# Nanobody recognition of a mycobacterial ANTAR domain protein

The target was an ANTAR domain-containing protein from Mycobacteriaceae.

Target sequence: MHAQATRTELDTAVGVLMGRRHCSAATAFAEIAEAARQTGIGATALSRALISLASGVSGRFDHRDEVESRWGEVLGLAKRAGGPDPSSDVSSAASR

Starting nanobody, numbered sequentially along the chain: QVQLQESGGGLVQAGGSLRLSCAASGGSLENYEVGWFRQAPGKEREFVAASTWSPDLTYYADSVRGRFTISRDNAKNTVYLEMNSLKPEDTAVYYCAASPDVDFWLVYTGFDEFWGQGTQVTVSS

Folding the sequences together gives this model.
Amino acid sequence: MHAQATRTELDTAVGVLMGRRHCSAATAFAEIAEAARQTGIGATALSRALISLASGVSGRFDHRDEVESRWGEVLGLAKRAGGPDPSSDVSSAASR
Amino acid sequence: QVQLQESGGGLVQAGGSLRLSCAASGGSLENYEVGWFRQAPGKEREFVAASTWSPDLTYYADSVRGRFTISRDNAKNTVYLEMNSLKPEDTAVYYCAASPDVDFWLVYTGFDEFWGQGTQVTVSS
């Protein structure tokens, strides 16, 4: 296993924020770094969670609530009040 | 097996400048986060500045922002810390460290880091 997998995730997360905020890599990196300092969650772990959120992973993953709170709006996602599990809505109404 | 050696420390009057060097041997600093840390007598080691490897960015502790500049010279496999407007409270042993894991300097949780032996900086009033 390549030891650099965690760095790839940080670089990807920086790119996600750059694209969504139209900001520099430095600004995106600083935003992730500030989140890490505020929460004590490592930048690698936050980056993995942000990528999962941005790529549409359904269900639970580590730190989902934190990254959704911080970056859900910038990613174009609804706040979690509207339904956290899209896979479960298939079993009831056929309206969608 | 990367080995790091700091140099450039010394005695300087307040308001003065120094440039520290962190030369690597036994391997390239490409793909490494490189950070500068310092430790004053009787205090915990503290973060000063970092240079990321991709993207190539810099980050500073609030206490040194605007006065210190970190830079890399890949041809010389060396990282520098240019220190300007030095204050007596900057007096410390300065260490460089390298790791592929950004969290070693950001939240102090990385474990795969290499450290130099340190260089003394003394700022007189």

All structures and binding changes described here were computed predictions rather than experimental observations.

## CDR2 and CDR3 against the target helices

In round 1, Leu106Val in the nanobody's CDR3 made the modelled interaction much weaker. Leucine had rested against target Ala33, Ala36 and Arg37, whereas the valine variant had no reliable placement. The shorter side chain probably could not reach this alanine-rich surface.

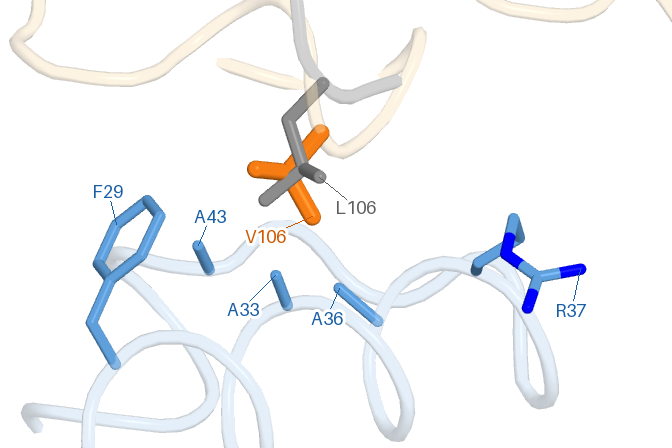
Leu106Val near target Ala33, Ala36 and Arg37, with the old side chain gray, the new one orange and target residues blue. Throughout, dashed lines are the polar contacts of just the one model drawn; some don't hold up in repeat predictions, and the text doesn't count them.

Round 2 combined Pro55Val and Leu57Ala in CDR2 with Leu106Phe, and was predicted to be severely damaging. Pro55 had touched target Ala25, and Leu57 target Ala26 and Phe29. No convincing complex formed, so lost CDR2 packing could not be distinguished from crowding by the added ring.

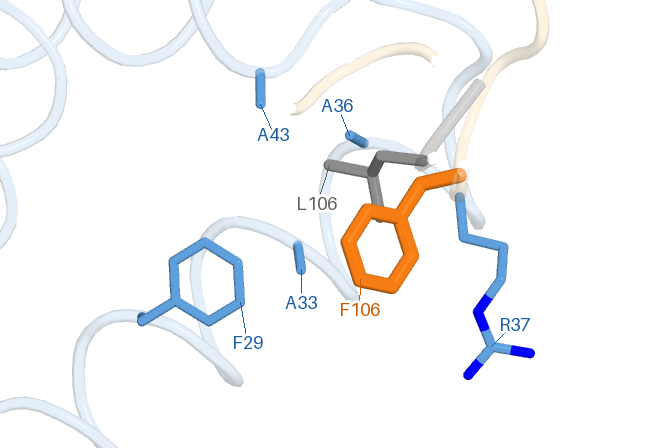
Leu106Phe near target Ala33, Ala36 and Arg37.

With Asp103Ser in round 3, the modelled interaction weakened sharply. This CDR3 aspartate had lain against target Gly42 and Ala43 and hydrogen-bonded to the backbone of target Ala43 and Thr44. Carboxylates suit exposed backbone NH groups, and the short, neutral serine, which gave no dependable pose, presumably could not substitute.

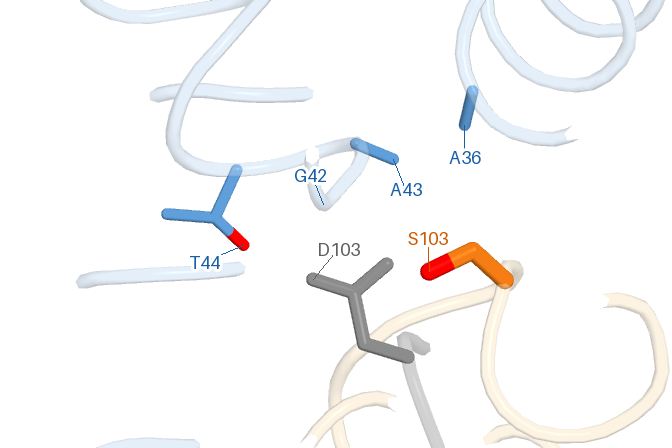
Asp103Ser beside target Gly42, Ala43 and Thr44.

Leu57Gly, in round 4, was predicted to be highly damaging and left the binding mode uncertain. Glycine removed the side chain covering target Ala26 and Phe29, and may also have loosened CDR2. The starting nanobody remained the working design.

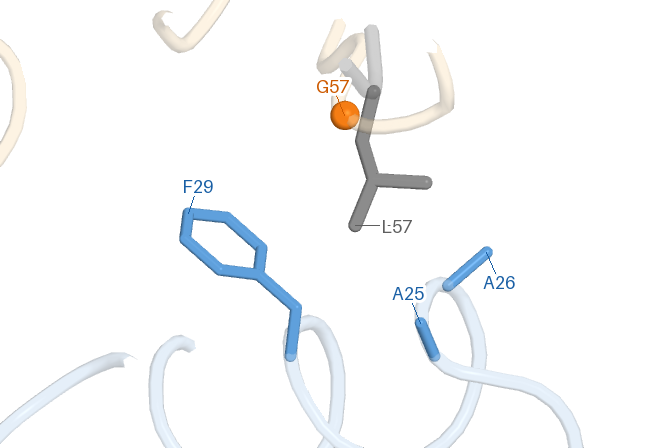
Leu57Gly overlaid on the earlier pose, near target Ala26 and Phe29.

## Around target Arg7 and Phe29

Round 5 introduced Trp53Tyr in CDR2, and the modelled interaction became stronger. Tryptophan had only grazed target Arg7, whereas tyrosine packed against it, suggesting that the smaller ring fitted better beside the arginine. Tyr53 entered the working design.

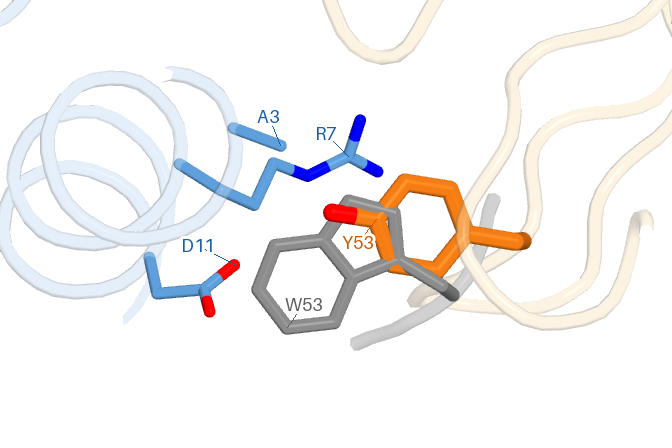
Trp53Tyr near target Ala3, Arg7 and Asp11.

Tyr53Trp, Ser54Ile and Leu57Ala together made the modelled interaction far weaker in round 6. Trp53 touched target Arg7 and Leu10 and hydrogen-bonded to target Asp11. Ile54 exchanged serine's backbone hydrogen bond to target Arg7 for packing on target Leu10, Ala25 and Phe29. Ala57 kept leucine's partners, and nanobody Val102 reached target Phe29. However, nanobody Glu33 lost its salt bridge to target Arg7, and nanobody Pro55 left target Ala25 and Phe29. These losses apparently outweighed the gains.

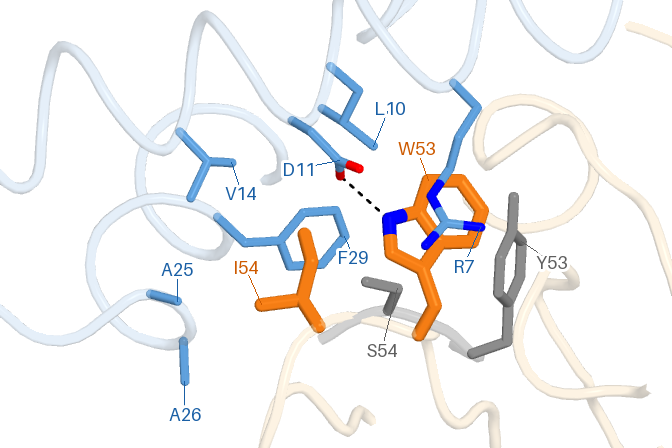
Ser54Ile and Tyr53Trp among target Arg7, Leu10, Asp11, Ala25 and Phe29.

In round 7, Ser54Tyr was predicted to be tolerated, with no clear benefit. The backbone hydrogen bond to target Arg7 survived, and the ring added contact with target Ala25, which seemingly counted for little. The working design kept Ser54.

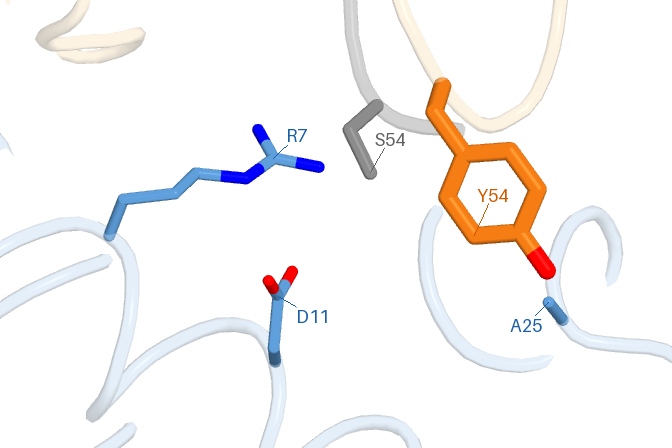
Ser54Tyr near target Arg7, Asp11 and Ala25.

Round 8 brought Glu33Ala in CDR1, Thr52Gly in CDR2 and Asp101Ser in CDR3, greatly weakening the modelled interaction. Glu33 had paired with target Arg7 and Thr52 had packed against target Phe29, while Asp101 had merely skimmed target His2, Thr6 and Thr44. No trustworthy pose emerged. Losing the salt bridge was a plausible cause, although it was not isolated.

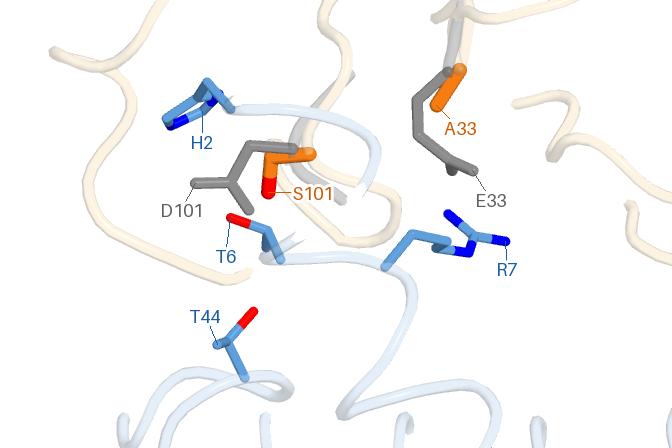
Asp101Ser and Glu33Ala overlaid on the earlier pose, near target His2, Thr6, Arg7 and Thr44.

The combination of Thr52Asn, Ser54Ile and Tyr108Arg in round 9 was predicted to be very damaging. Thr52 and Ser54 had engaged target Phe29 and Arg7 respectively, while Tyr108 in CDR3 had no consistent partner. The variant could not be placed reliably, leaving the responsible change unknown.

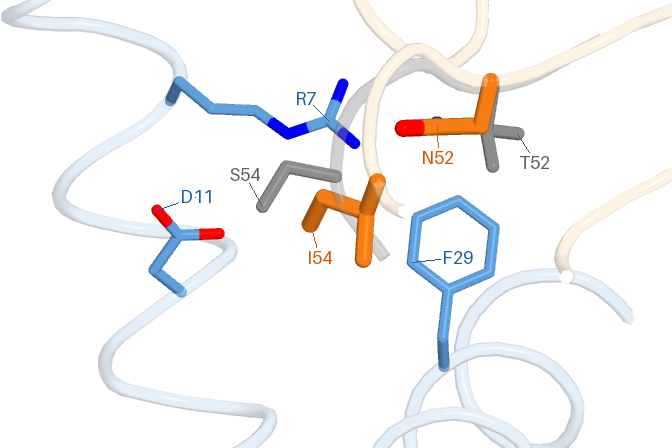
Ser54Ile and Thr52Asn overlaid on the earlier pose, near target Arg7, Asp11 and Phe29.

Glu33Arg alone made the modelled interaction much weaker in round 10, with no well-defined complex. It replaced the acidic partner of target Arg7 with another positive charge, probably turning attraction into repulsion.

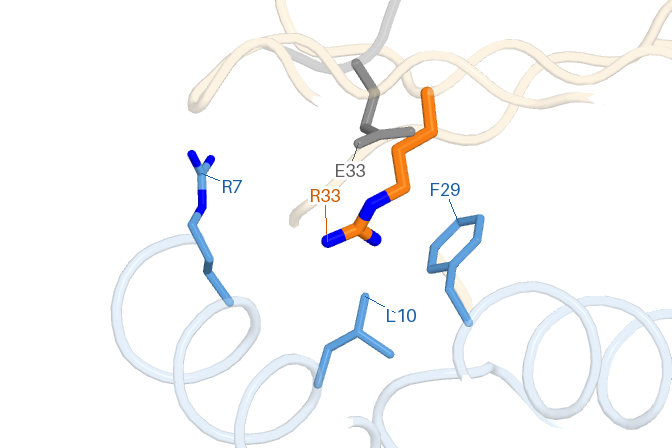
Glu33Arg near target Arg7, Leu10 and Phe29.

## The target surface from Phe29 to Thr44

Round 11's change, Tyr59Thr in CDR2, was predicted to be strongly damaging. In the working design the tyrosine lay against target Phe29. Threonine, which yielded no secure placement, was probably too small to replace this contact between aromatic rings.

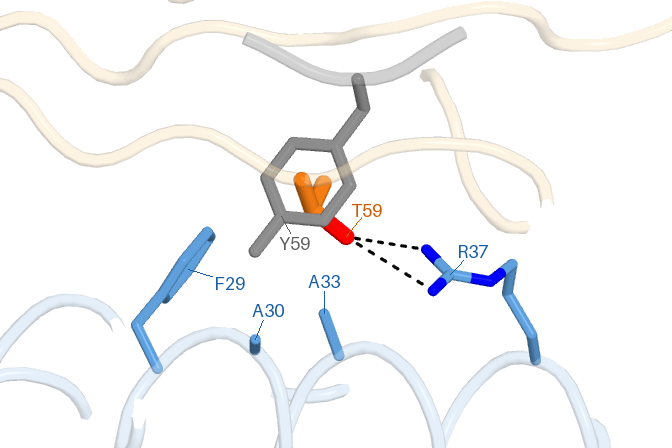
Tyr59Thr near target Phe29, Ala30, Ala33 and Arg37.

Trp105Ala in CDR3 left the modelled interaction far weaker in round 12, and the pose unresolved. The tryptophan had only brushed target Arg37, so its contacts did not explain the result. It may have supported the shape of the loop.

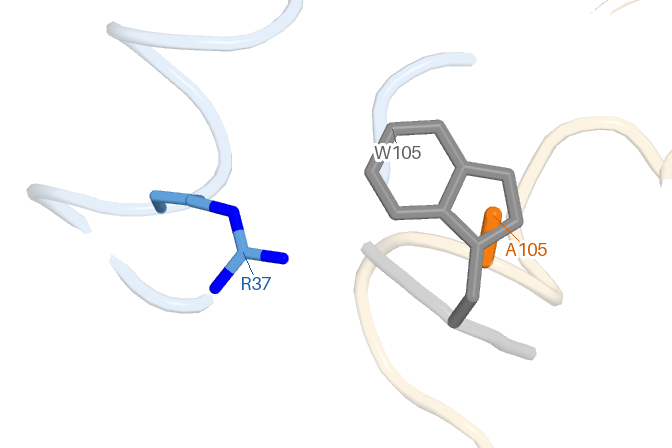
Trp105Ala overlaid on the earlier pose, beside target Arg37.

In round 13, Glu33Asp, Tyr53Trp and Val107Asn made the modelled interaction weaker. Asp33 preserved the salt bridge to target Arg7, but Trp53 scarcely met that residue. Val107 in CDR3 had packed against target Ala36 and Gly40, whereas asparagine only grazed target Ala36, Ile41 and Gly42. Elsewhere in the nanobody, Val102 gained contact with target Phe29, Thr52 lost it, and Leu106 left target Ala36. Looser packing was a likely explanation.

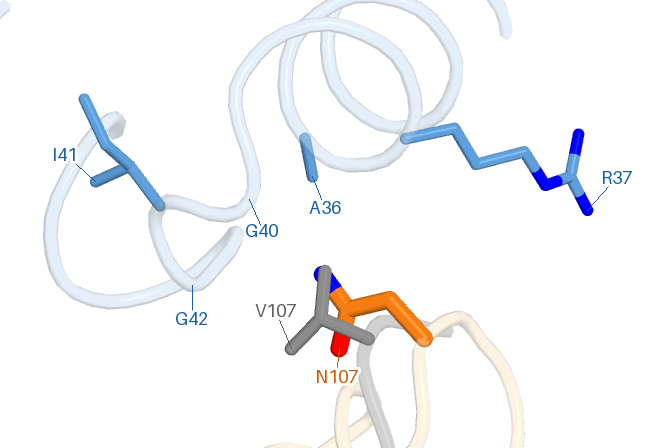
Val107Asn near target Ala36, Gly40, Ile41 and Gly42.

Round 14 joined Tyr53Trp, Val107Gly and Tyr108Ser, a set predicted to be severely damaging. It removed the side chains that had fitted against target Arg7 and against target Ala36 and Gly40, and no credible pose remained. Trimming two adjacent CDR3 residues may also have made that loop too flexible.

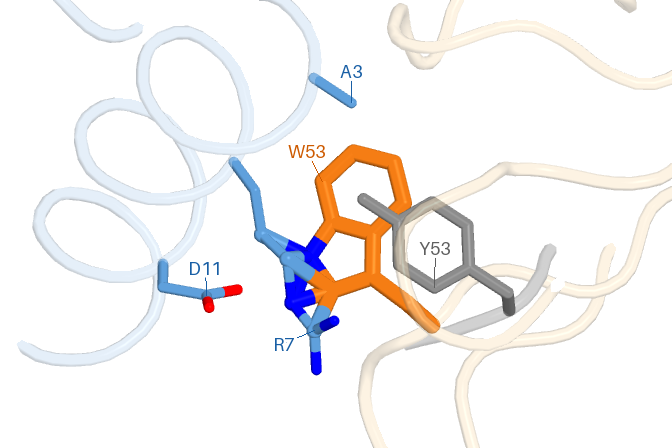
Tyr53Trp near target Ala3, Arg7 and Asp11.

With Leu57Glu, Asp103Leu and Val107Glu in round 15, the modelled interaction became much weaker and its geometry uncertain. Charges replaced nonpolar contacts around target Phe29 and Ala36, while leucine's side chain could not hydrogen-bond to the backbone of target Ala43 and Thr44. Any of these mismatches could have contributed.

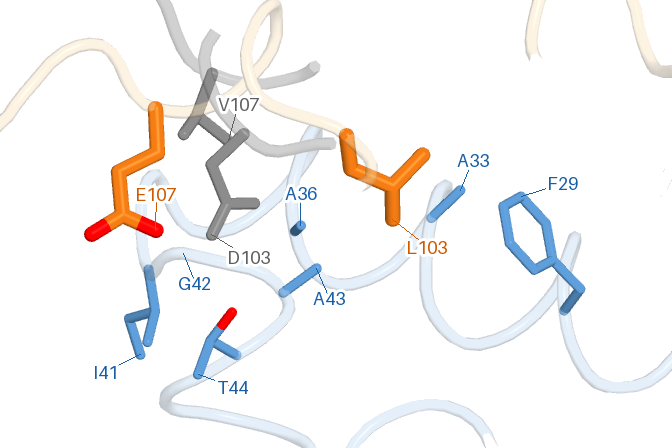
Asp103Leu and Val107Glu near target Ala36, Gly42, Ala43 and Thr44.

## The target's Gly42 loop and N-terminal segment

Round 16 combined Glu33Asp, Ser54Tyr and Val107Thr, and was predicted to be advantageous. Asp33 retained the salt bridge to target Arg7, and Tyr54 kept the backbone hydrogen bond to it while reaching target Ala25. Threonine, similar in shape to valine, stayed on target Ala36 and touched target Gly42 instead of Gly40.

Nanobody Pro100 gave up contact with target Ala3 but gained a backbone hydrogen bond to target Arg7. Nanobody Val102 and Phe111 met target Phe29 and His2 respectively. CDR3 may therefore have settled more closely, though no single change could be credited. All three passed into the working design.

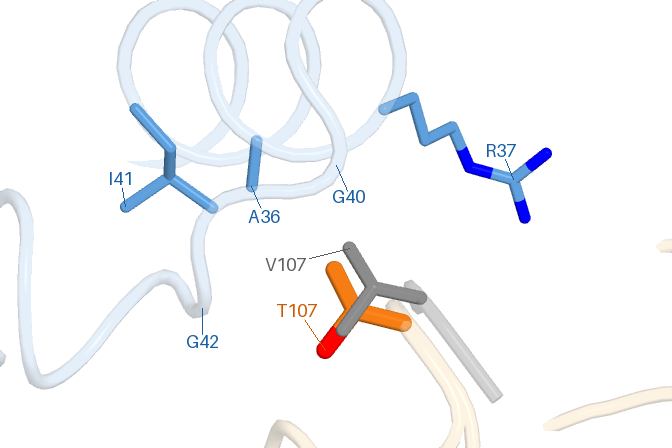
Val107Thr near target Ala36, Gly40 and Gly42.

Asp103Tyr, Leu106Ile and Thr109Tyr, all in CDR3, weakened the modelled interaction greatly in round 17. Asp103 had hydrogen-bonded to target Ala43 and Thr44, Leu106 had covered target Ala33, Ala36 and Arg37, and Thr109 had hardly reached target Gly42. No reliable arrangement emerged. Given round 3, losing the aspartate probably contributed.

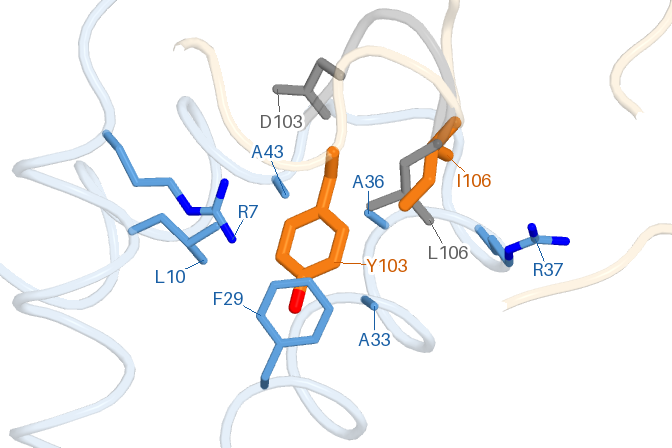
Asp103Tyr and Leu106Ile overlaid on the earlier pose, near target Ala33, Ala36, Arg37 and Ala43.

In round 18, Tyr54Ile, Thr107Glu and Phe111Ile were predicted to be highly damaging. Tyr54 had engaged target Arg7 and Ala25, Thr107 target Ala36 and Gly42, and Phe111 target His2. The variant lacked a convincing pose. Ile54 and Glu107 had both appeared in earlier poor variants, but always alongside other changes, so they remained only suspects.

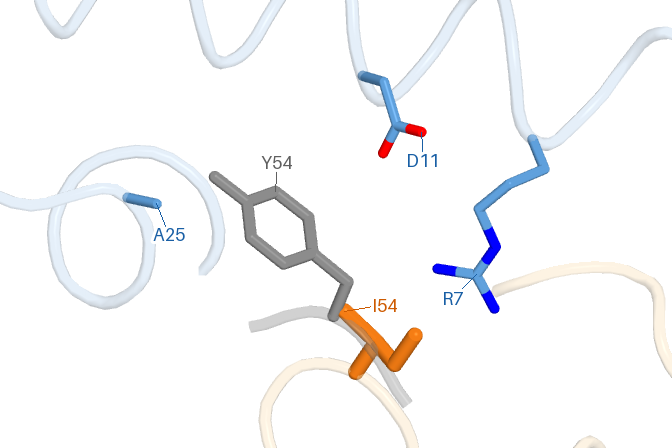
Tyr54Ile near target Arg7, Asp11 and Ala25.

## The interface as a whole

The best design came from round 16 and carried Glu33Asp, Trp53Tyr, Ser54Tyr and Val107Thr. Its modelled interaction was much stronger than the starting nanobody's, and its interface was predicted with moderate confidence.

Final sequence: QVQLQESGGGLVQAGGSLRLSCAASGGSLENYDVGWFRQAPGKEREFVAASTYYPDLTYYADSVRGRFTISRDNAKNTVYLEMNSLKPEDTAVYYCAASPDVDFWLTYTGFDEFWGQGTQVTVSS

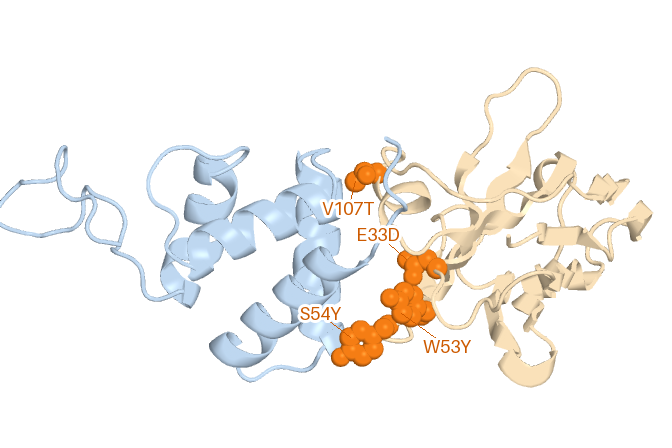
The final complex, with the target pale blue, the nanobody pale orange and side chains differing from the start as orange spheres.

The predictions favored two acidic anchors on the binder: aspartate or glutamate at position 33 for target Arg7, and Asp103 for the backbone of target Ala43 and Thr44. Beside target Arg7, they preferred tyrosine to tryptophan at binder position 53 and accepted serine or tyrosine at 54. They also favored substantial side chains on the target's nonpolar surface, with Leu57 and Tyr59 on target Phe29 and Leu106 over target Ala33 and Ala36. Trp105 was best retained, and the better designs had a compact valine or threonine at 107.

The predictions argued against a positive charge at binder position 33 and against shrinking residues 57, 59, 103, 105 or 106. Less certainly, because the evidence came from combined changes, they also disfavored isoleucine at 54 and glutamate, asparagine or glycine at 107.